A phenylalanine in a loop marked one end of the binding site on the target, a DUF2846 domain-containing protein from Alteromonadales. The site also included a largely nonpolar helical stretch and a pair of adjacent phenylalanines. The binder was a 75-residue miniprotein. All structures and effects described here were computed, and none was checked by experiment.

Target sequence: MKQVWLLLSILILSGCATTHSPIPDNYNGPTSTIGSTDKRHSASKADMFFLYKVNGKLIDNSLGASRSATYGQGFSLTTSHITTAVPSSEPITLTLMGRTVYAAPVQTLSGTVYEITGDLTFTPAPDVRYVVKGTLGADYSAVWVEEIETGKIIKSKIETYENTELGFFEK

Starting binder sequence: DSEFLRLLERIADDLERLKRRLMRNRGDDRAGEAIEELKRLIEELEEAYDRDPEEAYRIAERMERLVRRLLREFQ

The binder met the target with its first and second helices. Each variant was built on and compared with the template, the best design up to that point, beginning with the starting sequence. Mutations always refer to the binder.

L22H replaced a first-helix leucine that rested against target Phe169. Predicted affinity decreased sharply, and no reliable binding arrangement emerged. The polar imidazole was probably a poor substitute for an aliphatic side chain against this phenyl ring.

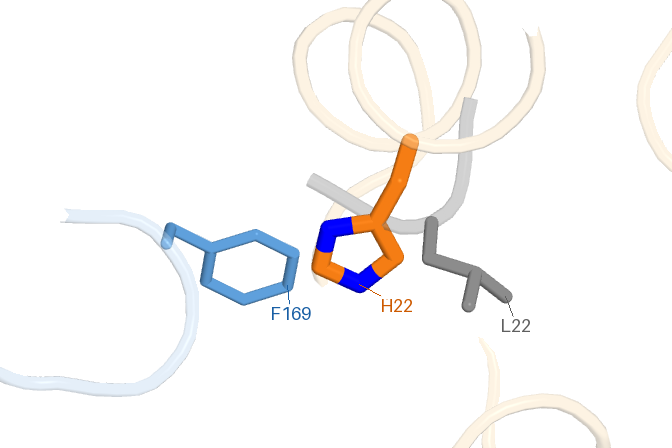
L22H beside target Phe169, with the variant overlaid on the template's pose and the old side chain in gray, the new one in orange and the target in blue. Dashes in these pictures mark polar contacts in a single prediction; the text follows the consensus of the predictions, so the two can differ.

K19L+I35F+E43Y altered both helices. Binder Lys19 had lain against target Leu109, Phe168 and Phe169 and hydrogen-bonded to the backbone of Lys171. Binder Ile35 had touched target Phe168, while Glu43 had no consistent partner. The combination was computed to be highly unfavorable, and the binder could not be placed with confidence. Leucine cannot supply the lysine's hydrogen bond, which may have mattered, but either new aromatic ring could also have interfered.

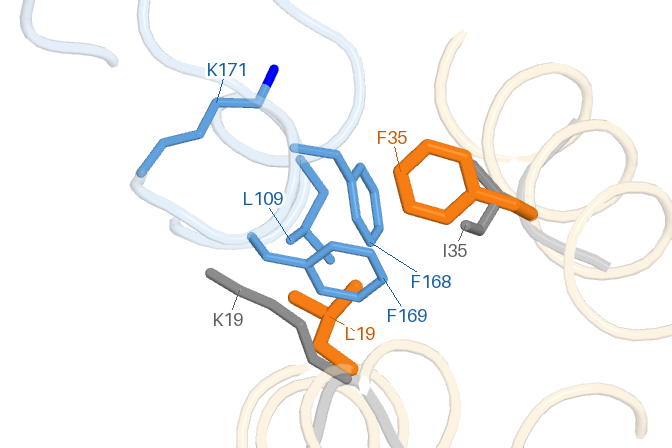
K19L and I35F overlaid on the template's pose, with target Leu109, Phe168, Phe169 and Lys171.

L15A shortened a first-helix leucine that had contacted target Val106 and Leu109. This mutation was predicted to be beneficial, and the variant became the template. Ala15 only grazed target Leu109, but binder Leu8 now reached target Phe75, and binder Lys19 gained a hydrogen bond to the backbone of target Phe168. Removing bulk opposite the target's helical stretch may have let the binder settle better at both ends of the site.

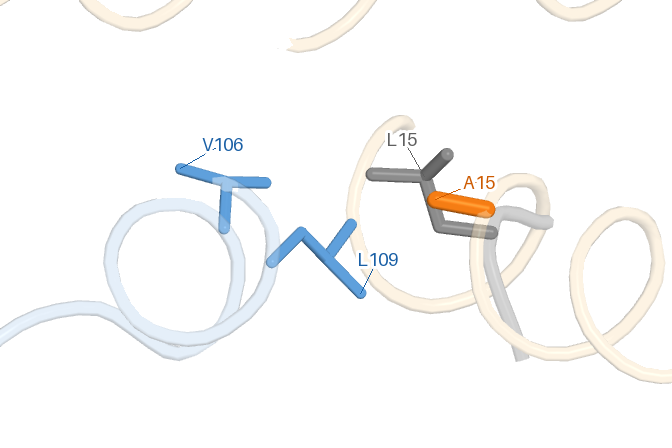
L15A facing target Val106 and Leu109.

I35V+L45W+Y49W changed the second helix, where Ile35 now touched target Phe168 and Phe169, and Leu45 and Tyr49 both contacted target Phe75. The variant was expected to be a much weaker binder and had no dependable modelled pose. Two indole rings may have been too bulky around Phe75, although the shorter side chain at position 35 could also have contributed.

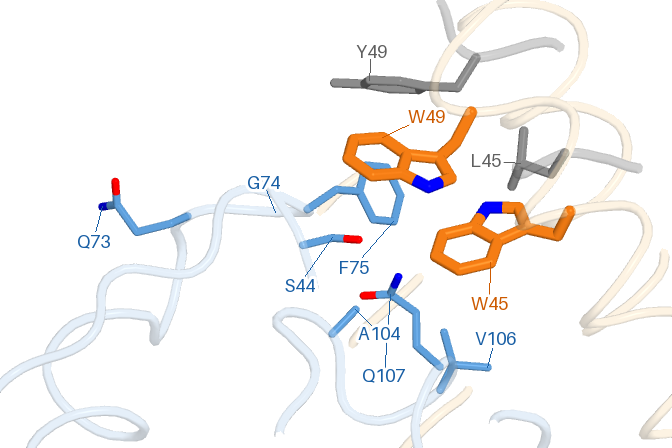
Y49W and L45W, with target residues including Gly74, Phe75, Val106 and Gln107.

L45A trimmed one of those same partners of target Phe75, with no accompanying mutation. Predicted affinity decreased. Ala45 still touched the ring, and binder Phe4 and Leu5 picked up contacts with target Phe75 and Gly72, respectively, while binder Lys19 lost its bond to the target Phe168 backbone. A methyl group presumably covered the ring less fully than leucine, and the added contacts did not make up the difference.

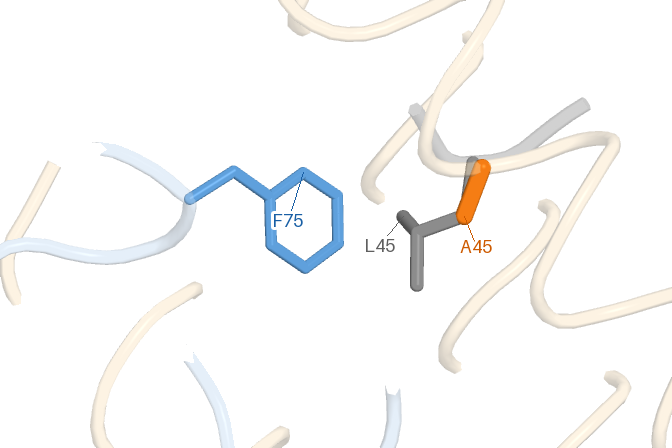
L45A next to target Phe75.

In L8Y+L45A+E46P, all of the replaced residues had touched target Phe75, and Glu46 had also packed against and hydrogen-bonded to target Gln107. The set was predicted to be strongly deleterious, with no trustworthy complex to inspect. Proline lacks a backbone amide hydrogen and could have distorted the second helix, besides removing the bond to Gln107. Its effect could not be separated from those of the larger Tyr8 and the already unfavorable Ala45.

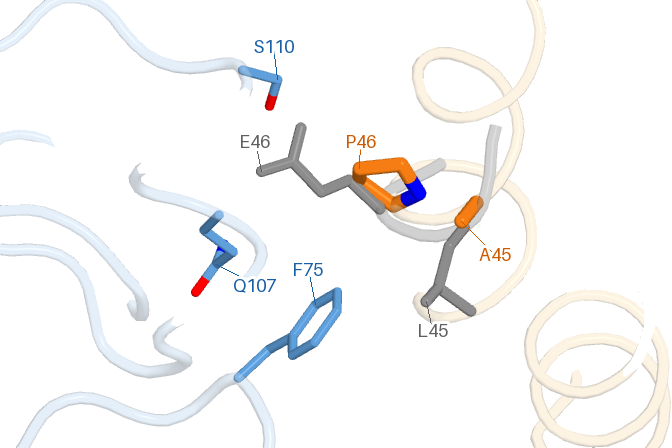
E46P and L45A overlaid on the template's pose, with target Phe75, Gln107 and Ser110.

E9F+I42V+Y49L spanned both helices. Binder Glu9 had contacted target Tyr71, Ile42 had lain against target Val106, Leu109 and Ser110, and Tyr49 against target Phe75. A large decrease in affinity was predicted. The binder shifted, with Phe9 touching target Ile10 and Tyr71, Val42 touching target Gln107 and Ser110, and Leu49 remaining on Phe75. Binder Phe4, Leu5 and Ile11 gained contacts, but Glu46 lost its contact with target Phe75 and its bond to Gln107, and Lys19 lost its bond to target Phe168. Weaker nonpolar packing at position 42 was one plausible cause, though none of the mutations was isolated.

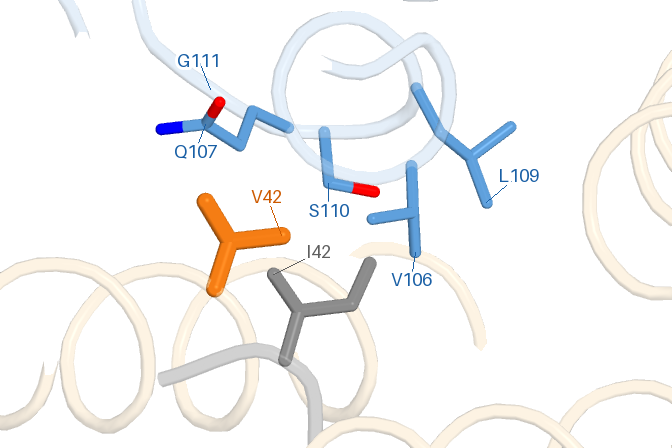
I42V with target Val106, Gln107, Leu109, Ser110 and Gly111.

K39N replaced a second-helix lysine that had extended along target Ser110 and Phe168. The substitution was computed to be very unfavorable. Asn39 kept only the Ser110 contact, and the bond from binder Lys19 to target Phe168 disappeared. Asparagine holds its polar group close to the backbone and is a poor helix former, either of which may have counted against it here.

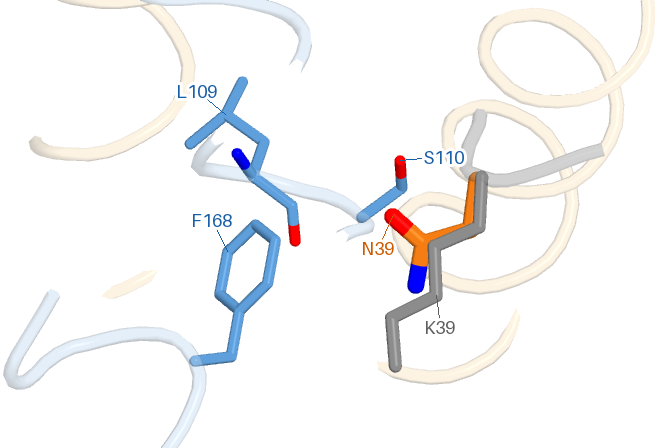
K39N near target Leu109, Ser110 and Phe168.

A12L+I35K+L45N changed the binder residues that had contacted target Pro105, the Phe168 and Phe169 pair, and Phe75, respectively. Much weaker binding was expected, and the position of the binder remained uncertain. Placing a charge and an amide against the target's phenyl rings probably sacrificed nonpolar packing, while the role of Leu12 could not be determined.

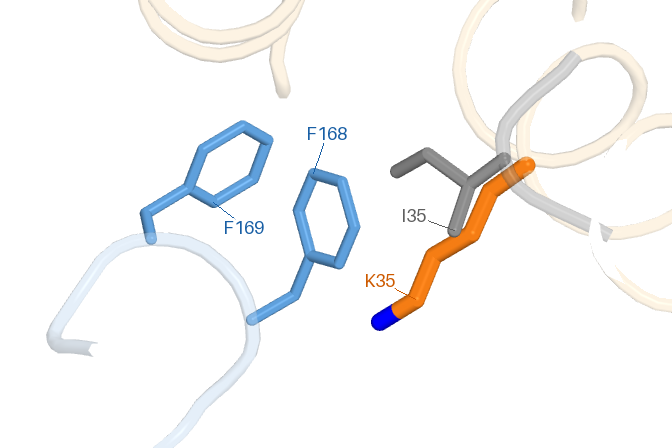
I35K overlaid on the template's pose, with target Phe168 and Phe169.

L5Y+I35Q+L45V combined a mutation at Leu5, which had only brushed target Gly72, Gln73 and Gly74, with mutations at Ile35, against target Phe168 and Phe169, and Leu45, against target Phe75. Predicted affinity fell steeply. Tyr5 packed against Gly72 and Val45 still met Phe75, but Gln35 retained only Phe168. Binder Lys19 again lost its bond to that residue's backbone. Poorer coverage of the rings at both ends of the site may have outweighed anything the tyrosine added.

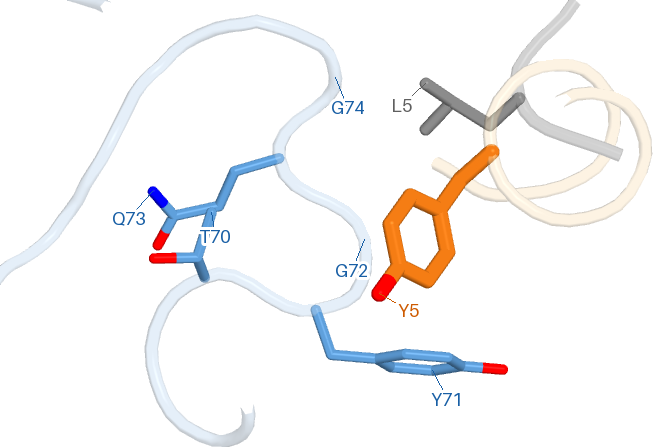
L5Y beside the target segment from Thr70 to Gly74.

K39A reduced the lysine that had contacted target Ser110 and Phe168 to a methyl side chain. It was predicted to be deleterious, though less so than K39N. Ala39 scarcely reached Ser110, and binder Ile35 lost contact with target Phe169. The two substitutions together suggested that position 39 benefited from a long side chain, and that a short polar one was more costly than a small, helix-favoring one.

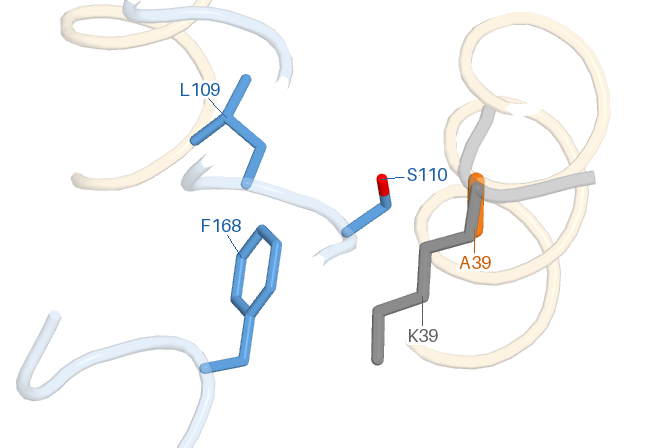
K39A near target Leu109, Ser110 and Phe168.

L22M+L45H+Y49M replaced Leu22, a partner of target Phe169, together with Leu45 and Tyr49, both partners of target Phe75. The variant was computed to be highly unfavorable and yielded no credible binding geometry. A polar histidine at position 45 and the loss of the aromatic ring at position 49 may have weakened the packing around Phe75. The more conservative L22M could not be judged separately.

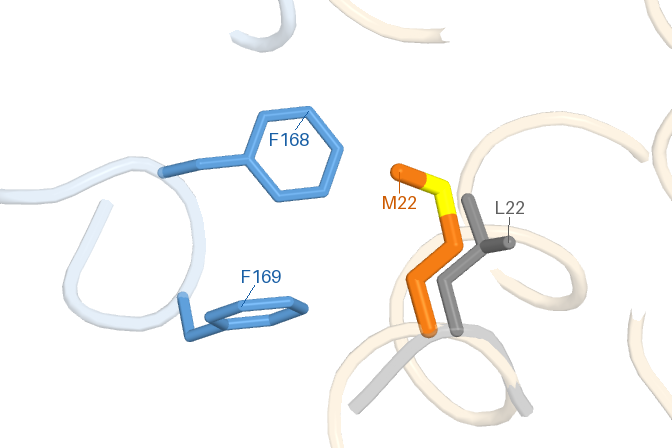
L22M with target Phe168 and Phe169.

M23L exchanged a first-helix methionine that had touched target Phe169. The change was predicted to be neutral, and the template was retained. Leu23 made the same contact, suggesting that either medium-sized nonpolar side chain served at this position.

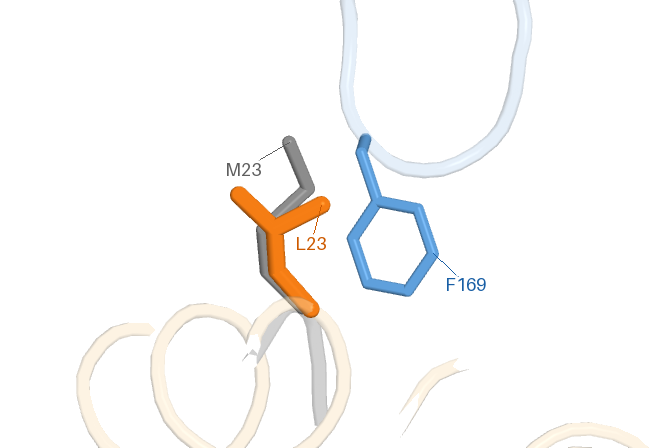
M23L next to target Phe169.

A12Q+K39Q+E43R altered positions facing the target's helical stretch. Binder Ala12 had touched target Pro105, Lys39 had touched target Ser110 and Phe168, and Glu43 had lacked a steady contact. This variant was expected to be a stronger binder and became the template, with Ala15 carried forward. Gln12 contacted both Pro105 and Val106 of the target. Gln39 stayed against Ser110 and formed a hydrogen bond to the backbone of target Leu109, while Arg43 only skimmed Ser110.

Glutamine's extra length may have allowed a backbone bond that was beyond the reach of asparagine, but the gain could not be assigned to any one mutation. Position 39 no longer touched target Phe168, and binder Lys19 lost its bond to that residue. Neither interaction therefore appeared essential, and their loss alone was unlikely to explain the earlier predicted decreases.

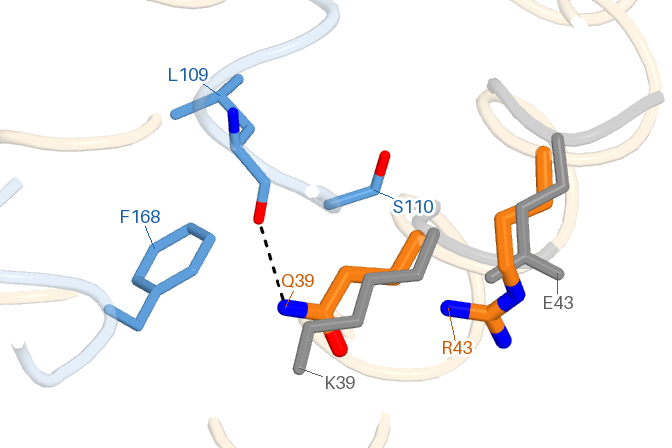
K39Q and E43R with target Leu109, Ser110 and Phe168.

R26K changed a binder loop arginine that had made only marginal contact with target Phe169. Predicted affinity was essentially unchanged, and the mutation was not carried forward. Lys26 packed against Phe169, but exchanging one long, positively charged side chain for another at the rim of the site apparently mattered little.

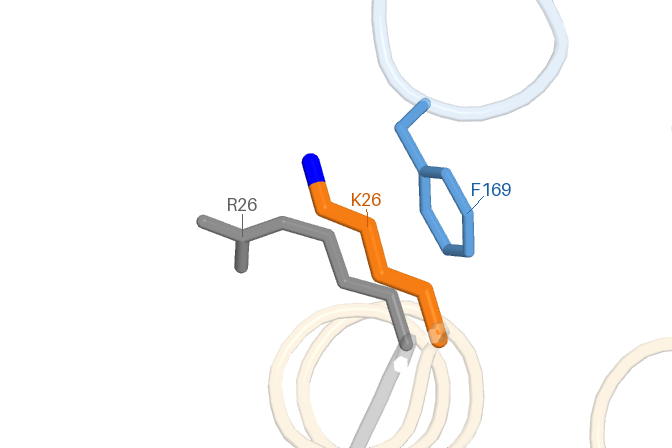
R26K beside target Phe169.

The best design overall carried A12Q+L15A+K39Q+E43R. Its interface was modelled with confidence, and it was expected to be a much stronger binder than the starting design.

Final binder sequence: DSEFLRLLERIQDDAERLKRRLMRNRGDDRAGEAIEELQRLIRELEEAYDRDPEEAYRIAERMERLVRRLLREFQ

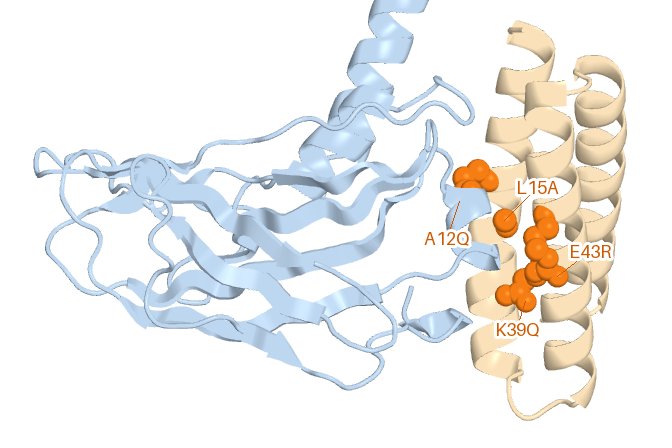
The final complex, with the target in pale blue, the binder in pale orange and the side chains that differ from the start as orange spheres.

The predictions favored a binder that covered the phenyl rings at both ends of the site. Target Phe75 was surrounded by binder Leu8, Leu45, Glu46 and Tyr49, with leucine preferred over alanine at position 45. Target Phe168 and Phe169 were covered by Ile35 and the aliphatic portion of Lys19, while Leu22 and either methionine or leucine at position 23 added packing against Phe169. Opposite the target's helical stretch, the favored arrangement was a small alanine at position 15, nonpolar Ile42, and long side chains at positions 12 and 39, both glutamine in the best design. Hydrogen bonds joined binder Glu9 and Glu46 to target Tyr71 and Gln107, and binder Lys19, Gln39 and Tyr49 to the target backbone at Lys171, Leu109 and Phe75, respectively.

The clearest changes to avoid, on these predictions, were histidine at position 22, asparagine or alanine at position 39, and alanine at position 45. Polar residues at positions 35 and 45, tryptophans around target Phe75 and proline in the second helix also appeared unfavorable, but only in combination with other mutations.